A phenylalanine, set on a helix among other nonpolar side chains and near two acidic residues, marks the site considered here on a UrcA family protein from Pseudoalteromonas. The binder is a nanobody. All structures and binding effects are computed, not measured, and may be mistaken.

Target sequence: MKKMIILIASVISIGYYLNAKASQSSFKKETEVKTFSDIYYKIETSSVSIDEIIIGATEFALTMCADRSYQEALGNTVQSCNHHFKMTKDRCASYLIKNSQRFYKDKTKVTLLTERFINCVS

Starting nanobody: EVQLVESGGGLVQPGRSLTLSCAASGFTLSEVGMGWYRQAPGKQRELVAAIALSIIFYADSVKGRFTISRDNAKNSIYLQMNSLRPEDTALYYCARVFSSGGEAFYVWGQGTQVTVSS

Predicted complex (target, then binder):
Amino acid sequence: MKKMIILIASVISIGYYLNAKASQSSFKKETEVKTFSDIYYKIETSSVSIDEIIIGATEFALTMCADRSYQEALGNTVQSCNHHFKMTKDRCASYLIKNSQRFYKDKTKVTLLTERFINCVS
Amino acid sequence: EVQLVESGGGLVQPGRSLTLSCAASGFTLSEVGMGWYRQAPGKQRELVAAIALSIIFYADSVKGRFTISRDNAKNSIYLQMNSLRPEDTALYYCARVFSSGGEAFYVWGQGTQVTVSS
């Protein structure tokens, strides 16, 4: 049985990624991925990067930790959930990036990658 | 509109099985956390089982007896309840336990009664 574990806020900003795209004089307004749901919205018309998948998976994990009733049912606290995520997130992100493509368009693969990340940080 | 509709409850003898169903409309199950909760008379509502993506949780009191599953094509979740005990008697709810975007509101169904008595 897996326990859900969540991080105190550290959302990777893609701000300088967008800045780099603007400086290339190739400008396209894209959905900014801030949440897990944004991934599925974006993939309807575009692809998502592995970095965007990690951003959305991180937000999903934070939402899981923040649900006190849910965490108490698991025998955790919001704080213990966030702490465990903080201690594991960098290793889990590195493993995911090393074993993935740069971009994805397949919802099934995106879901699988999200599950791998959440399972790793749990 | 967002709705959750539970079904499948009933009166059964100890040791028997039931399958509960929860049909969701107005949102996509695969993007949220879903759970089965129960509330017995005089007790607080407790989480029984939850599913988020393929990550599954069970309360200790039901491990090995209950199985949660999801059918994305029918936008539904299920709770297979085996080896039922009188202590499982409760009103069973499905719920959206959390959703992406950090929104604060839960969505609950009306509940389906399970009564286990000899």

Numbering runs sequentially along each chain, not by an antibody scheme. Initially, binder Ala52, Leu53 and Phe98 surround that phenylalanine, target Phe60, while binder Ser54 and Tyr106 hydrogen-bond to target Glu115 and Asp67, respectively. Every swap is in the nanobody, and each variant is built on and compared with the baseline, the best design so far.

## Variant 1: positions 50 and 56

Ala50→Met/Ile56→Trp is disfavored by the calculation. In CDR2, Ala50 rests against target Tyr70, whereas Ile56 has no steady partner. Methionine may be too long for the space beside the ring, but the variant cannot be placed reliably and neither swap is tested alone.

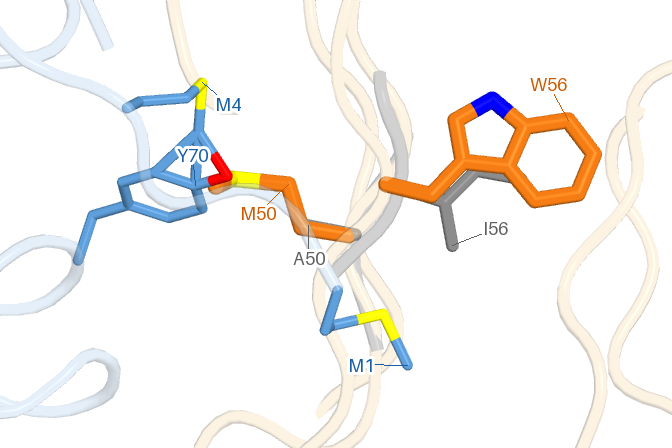
Ala50→Met/Ile56→Trp is overlaid on the earlier pose near target Tyr70, with old side chains gray, new ones orange and target residues blue. Throughout, dashed lines are the polar contacts of just the one model drawn; some don't hold up in repeat predictions, and the text doesn't count them.

## Variant 2: positions 52, 57 and 100

With Ala52→Phe/Phe57→Lys/Ser100→Val, the modelled interface improves greatly, and all three swaps enter the baseline. Phe52 reaches beyond target Phe60 to Phe36 and Ile118, plausibly burying more nonpolar surface. Lys57 lies against target Tyr70 and Leu74, where phenylalanine met Ala73 and Leu74. Val100 gives up the serine's hydrogen bonds to target Thr35, Phe36, Ser37 and Glu59.

The pose also shifts: binder Ser99 settles against target Thr63, and binder Phe98 loses its packing on Phe60, Thr63 and Met64. No single swap can take the credit for this rearrangement.

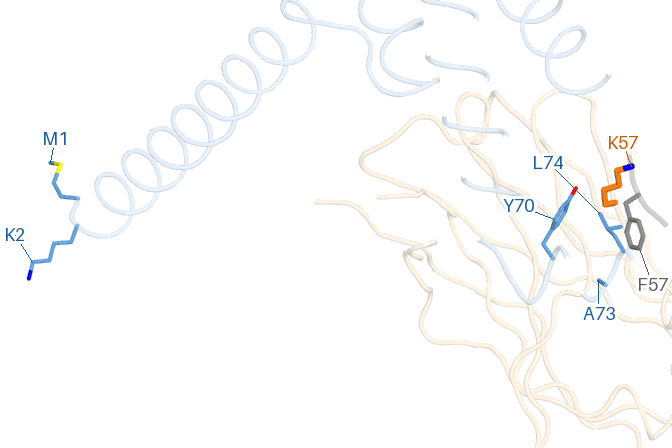
Phe57→Lys is shown with target Tyr70, Ala73 and Leu74.

## Variant 3: positions 50, 52 and 53

Ala50→Val/Phe52→Leu/Leu53→Gln is strongly disfavored, and no dependable pose emerges. In the baseline, Leu53 nestles among target Phe36, Thr111, Thr114 and Glu115. A polar amide there, a smaller residue against target Phe60 and a branched one beside Tyr70 could each disturb the fit.

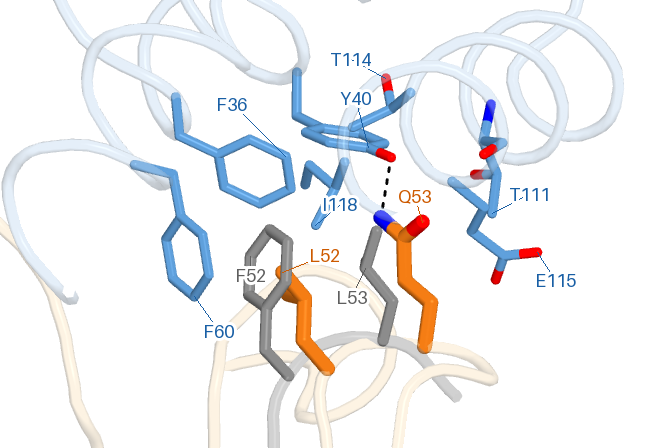
Leu53→Gln and Phe52→Leu appear among target Phe36, Phe60, Thr114 and Ile118.

## Variant 4: position 33

The calculation favors Gly33→Pro, which is carried forward. Glycine in this CDR1 position only grazes target Phe60, while proline packs against both Phe60 and Met64. Its ring probably fills a small hydrophobic gap, and it may also stiffen the loop.

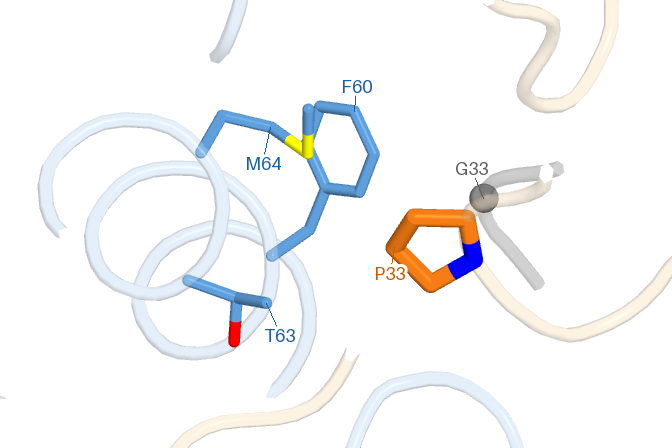
Gly33→Pro is drawn beside target Phe60, Thr63 and Met64.

## Variant 5: position 52

After Phe52→Tyr, the modelled interface deteriorates. The ring keeps target Phe60 but exchanges Phe36 and Ile118 for Met64, and the backbone of binder Leu47 loses its hydrogen bond to target Ser69. The added hydroxyl may be poorly accommodated in the nonpolar niche that phenylalanine occupies.

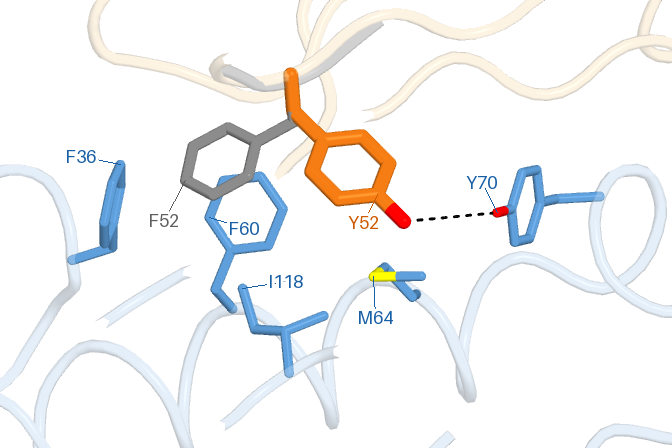
Phe52→Tyr is seen with target Phe36, Phe60, Met64 and Ile118.

## Variant 6: positions 52, 98 and 106

Phe52→Asp/Phe98→Leu/Tyr106→Trp is heavily disfavored, leaving the pose uncertain. Aspartate would bring a charge among target Phe36, Phe60 and Ile118, and tryptophan lacks the hydroxyl that Tyr106 offers target Asp67. Either seems costlier than replacing Phe98, which only brushes target Thr63.

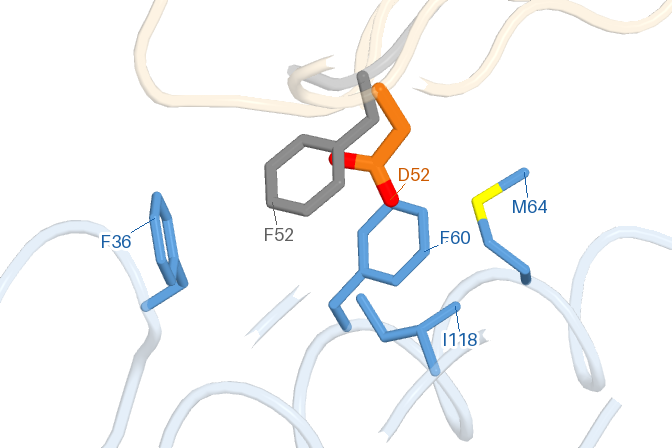
Phe52→Asp is laid onto the earlier pose among target Phe36, Phe60, Met64 and Ile118.

## Variant 7: positions 33 and 104

Pro33→Leu/Ala104→Leu makes the modelled interface deteriorate sharply. Leu33 still meets target Phe60 and Met64, while position 104 keeps Asp67 and trades Ala66 for Thr63 and Met64. New contacts form, including a salt bridge from binder Glu31 to target Lys107. However, framework Tyr37 and Leu47 lose their hydrogen bonds to target Asp67 and Ser69, and binder Ala50 leaves Tyr70. The bulkier leucines may lever the framework away.

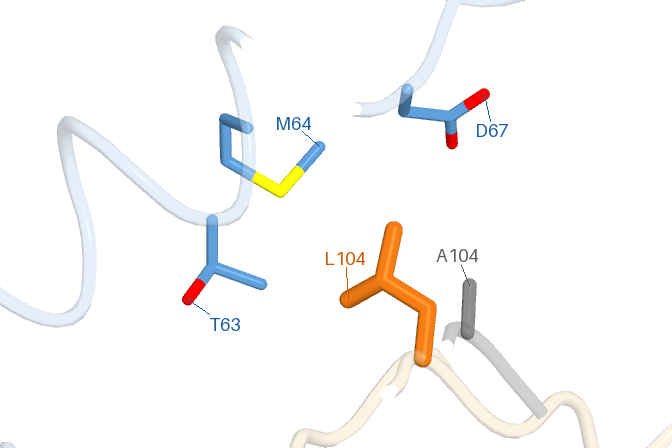
Ala104→Leu is shown near target Thr63, Met64 and Asp67, with the old binder laid onto the new pose.

## Variant 8: positions 99, 104 and 106

Ser99→Asn/Ala104→Asn/Tyr106→Ala is disfavored by a wide margin. CDR3 loses the Ser99 hydrogen bond to target Thr63, the Ala104 packing on Ala66 and Asp67, and the Tyr106 hold on Asp67. The nanobody shifts, and fresh contacts, such as binder Phe98 on target Phe60, apparently cannot compensate.

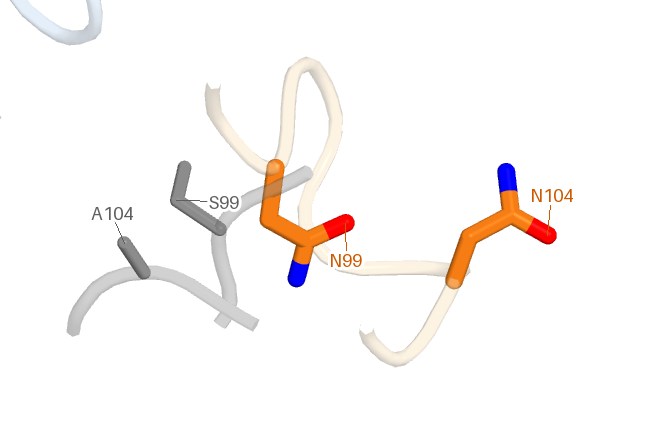
Ser99→Asn and Ala104→Asn appear with the old binder laid onto the new pose and no target residue near enough to draw.

## Variant 9: positions 52, 98 and 106

Phe52→Tyr/Phe98→Ile/Tyr106→Phe is disfavored by the calculation. Tyr52 again leaves target Phe36 and Ile118, now touching Phe60, Met64 and Tyr70 and hydrogen-bonding to Asp67. Phe106 still lies on that aspartate but cannot hydrogen-bond to it, and position 98 stays peripheral. The new bond seems insufficient to offset these losses.

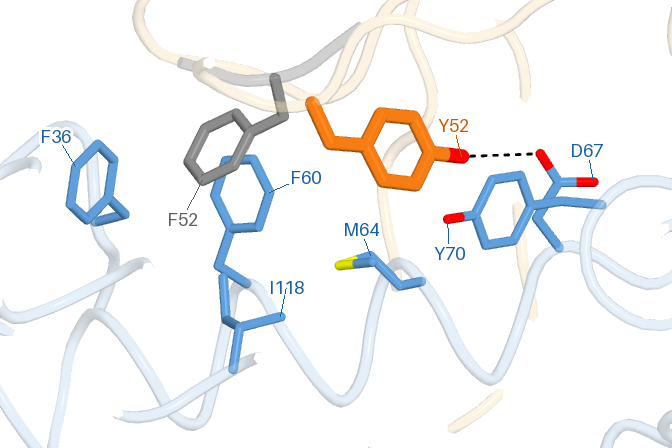
Phe52→Tyr is drawn with target Phe60, Met64, Asp67 and Tyr70.

## Variant 10: position 57

With Lys57→Phe, the modelled interface deteriorates. The restored ring adds target Ala73 to Tyr70 and Leu74, but binder Leu47 loses Ala73 while gaining Ser69. Binder Pro33 and Ala104 also part from target Met64 and Asp67, respectively. Flexible lysine may cover this patch while letting the rest of the nanobody sit more comfortably.

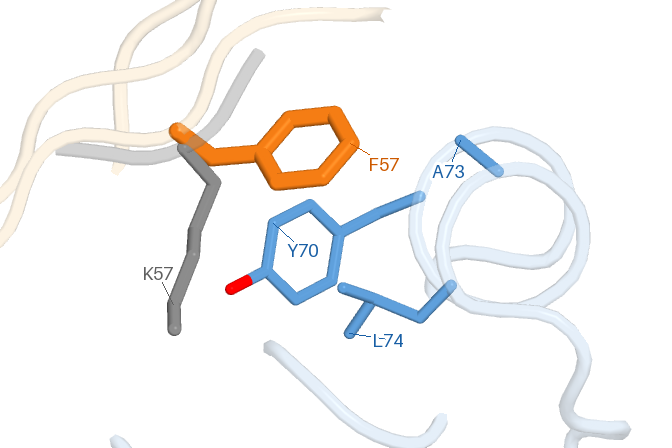
Lys57→Phe is seen beside target Tyr70, Ala73 and Leu74.

## Variant 11: positions 57, 97 and 104

Lys57→Tyr/Val97→Thr/Ala104→Val is strongly disfavored. Tyr57 hydrogen-bonds to the backbone of target Ala73 but leaves Tyr70. Thr97 loses the valine's packing on target Thr63 and Asp67, and Val104 meets Thr63 instead of Ala66 and Asp67. As in variant 7, a larger residue at 104 accompanies lost contacts at binder Leu47 and Ala50, suggesting limited room.

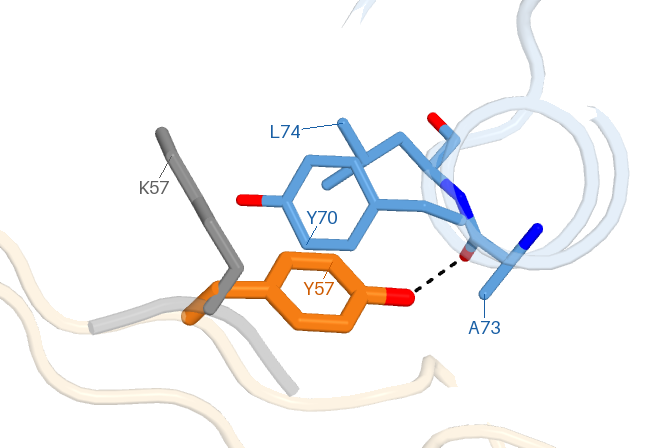
Lys57→Tyr is shown with target Tyr70, Ala73 and Leu74.

## Variant 12: positions 32 and 52

Val32→Tyr/Phe52→Ala is favored by the calculation, and both swaps join the baseline. Tyr32 lightly touches target Ser37 and Phe60, where valine had no steady contact. Ala52 gives up target Phe36 and Ile118 and sits on Phe60 and Met64. Nearby, binder Glu31 gains a hydrogen bond to target Ser37, and Pro33 reaches Thr63, although a few contacts elsewhere lapse. The pair may let CDR1 settle closer; with Tyr32 present, at least, a large residue at 52 is dispensable.

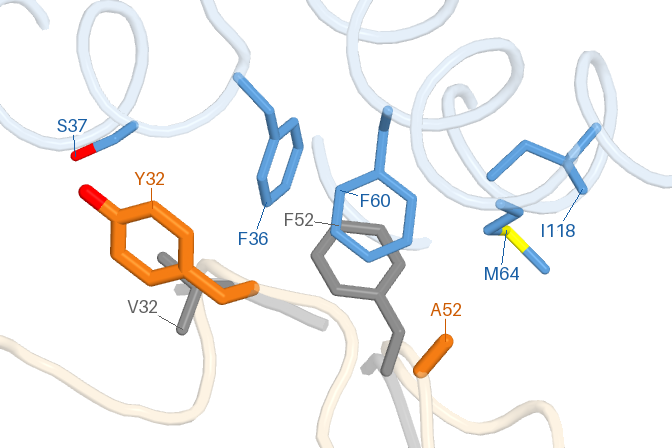
Phe52→Ala and Val32→Tyr appear near target Phe36, Ser37, Phe60 and Met64.

## Variant 13: positions 32 and 53

Under Tyr32→Phe/Leu53→Tyr, the modelled interface deteriorates markedly. Phe32 keeps the same light contacts. Tyr53 retains target Phe36 and Thr111 and gains Tyr40, but abandons Phe60, Thr114 and Glu115. A poor fit of the flat ring in the leucine's niche is the likelier cause, though it is not isolated.

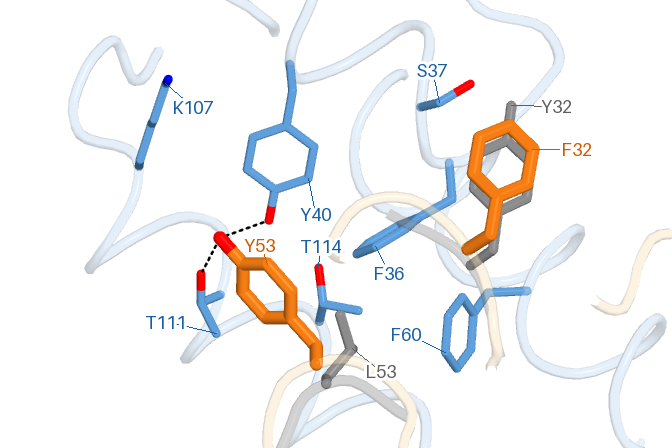
Leu53→Tyr and Tyr32→Phe are drawn among target Phe36, Ser37, Tyr40, Phe60 and Thr111.

## Variant 14: positions 54, 55 and 99

Ser54→Gly/Ile55→Phe/Ser99→Phe is heavily disfavored and yields no trustworthy pose. The swaps remove the serine hydroxyls that bond to target Glu115 and Thr63, and enlarge the residue lying on Ile118. Both lost hydrogen bonds and crowding could contribute.

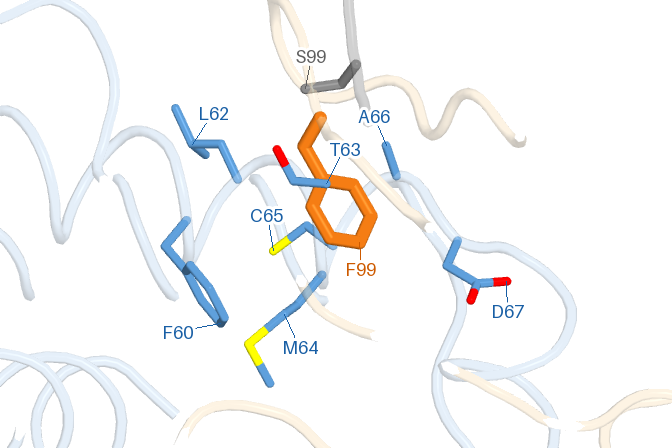
Ser99→Phe is overlaid on the earlier pose near target Leu62, Thr63 and Ala66.

## Variant 15: positions 53 and 106

Leu53→Arg/Tyr106→Asn is also strongly disfavored, with the nanobody's placement unresolved. Arginine might pair with target Glu115, but would have to fit a long, charged chain beside Phe36 and Phe60. Asparagine is probably too short to replace tyrosine at target Asp67.

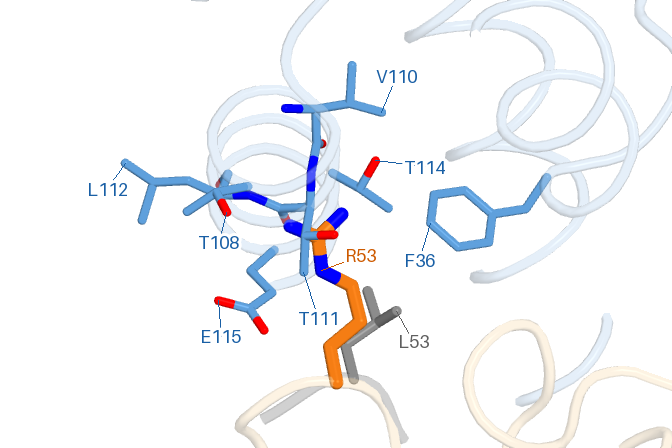
Leu53→Arg is laid onto the earlier pose beside target Phe36, Thr111, Thr114 and Glu115.

## Variant 16: positions 97 and 99

With Val97→His/Ser99→Tyr, the modelled interface deteriorates severely, and no reliable pose remains. In the baseline, both small residues lie against target Thr63, and Val97 also touches Asp67. Two rings probably cannot fit so close to the helix.

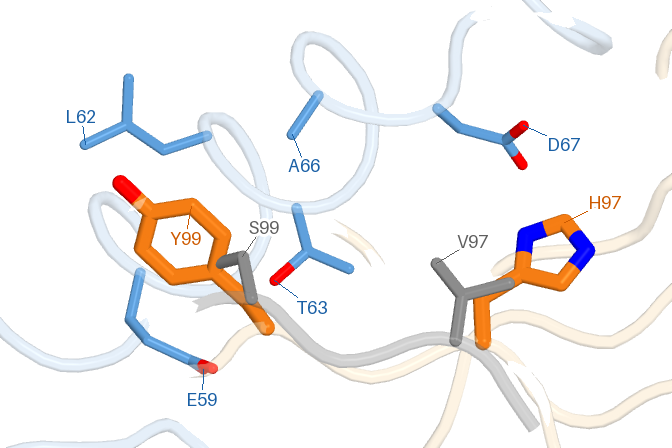
Ser99→Tyr and Val97→His are shown with target Glu59, Thr63, Ala66 and Asp67.

## Variant 17: positions 97, 98 and 99

Val97→His/Phe98→Leu/Ser99→Tyr is likewise disfavored by a wide margin and cannot be positioned with confidence. Shrinking the intervening Phe98, which only skims target Thr63, does not appear to relieve the suspected crowding.

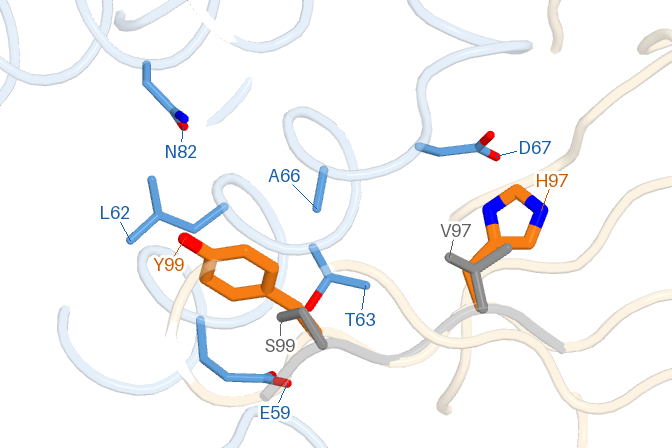
Ser99→Tyr and Val97→His are overlaid on the earlier pose near target Leu62, Thr63 and Asp67.

## Variant 18: positions 52, 99 and 106

Ala52→Thr/Ser99→Tyr/Tyr106→Lys is strongly disfavored, again without a credible pose. Lysine could in principle pair with target Asp67. Any such benefit may be outweighed by losing the Tyr106 ring, adding bulk at target Thr63 or placing a hydroxyl near Phe60 and Met64.

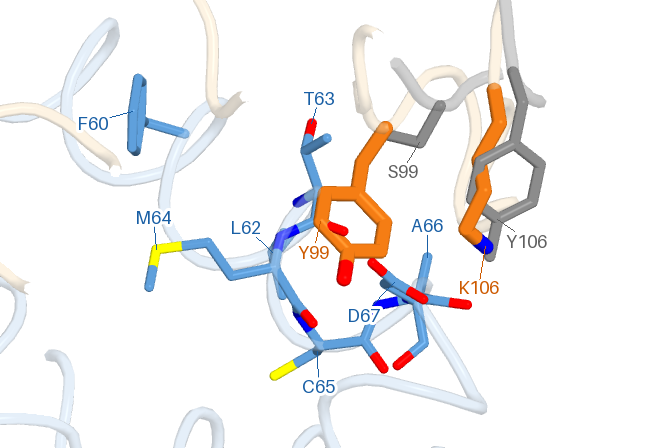
Ser99→Tyr and Tyr106→Lys are laid onto the earlier pose along target Thr63, Ala66 and Asp67.

## Variant 19: position 106

Tyr106→Glu alone is heavily disfavored by the calculation and leaves the pose undetermined. Tyrosine both rests on target Asp67 and donates a hydrogen bond to it. Glutamate offers neither ring nor donor, and its negative charge is expected to repel the aspartate.

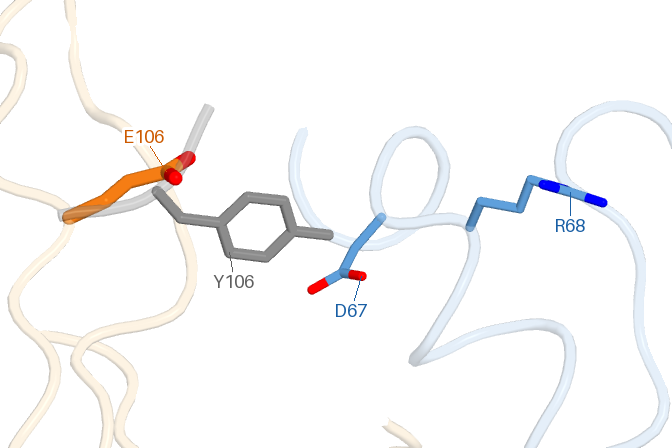
Tyr106→Glu is seen beside target Asp67 and Arg68.

## The resulting design and its site

Variant 12 is the best of the series and is strongly favored over the start, with a confidently predicted interface. It carries Val32→Tyr/Gly33→Pro/Phe57→Lys/Ser100→Val, position 52 having returned to alanine.

Final nanobody: EVQLVESGGGLVQPGRSLTLSCAASGFTLSEYPMGWYRQAPGKQRELVAAIALSIIKYADSVKGRFTISRDNAKNSIYLQMNSLRPEDTALYYCARVFSVGGEAFYVWGQGTQVTVSS

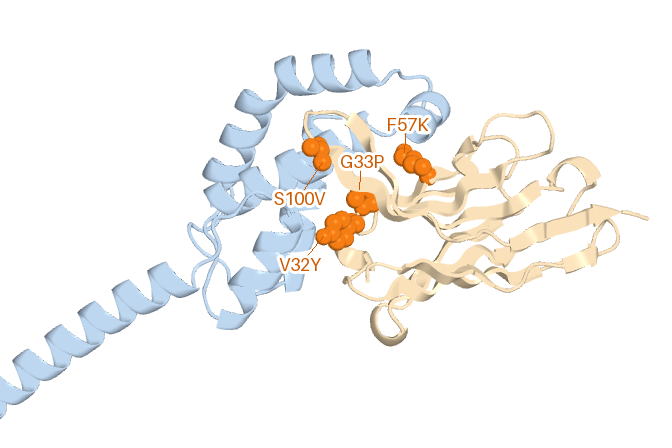
The final complex shows the target in pale blue and the nanobody in pale orange, with side chains that differ from the start as orange spheres.

The predictions favor compact nonpolar side chains around target Phe60 and Met64, supplied by binder Pro33 and Ala52, with Leu53 extending from Phe60 to Phe36. At target Tyr70 they favor binder Leu47, a small Ala50 and a flexible Lys57. Single swaps support proline over glycine at 33 and lysine over phenylalanine at 57, whereas Tyr32 and Val100 arrive only in combinations.

Neutral hydrogen-bond donors surround this core: binder Tyr106 and Tyr37 engage target Asp67, binder Ser54 engages Glu115, and binder Ser99 engages Thr63. The predictions argue directly against glutamate at 106 and against tyrosine in place of phenylalanine at 52. Combined swaps suggest, less firmly, avoiding polar or aromatic replacements for Leu53 and added bulk at 50, 97, 99 and 104, where the modelled nanobody lies close against the target's helices.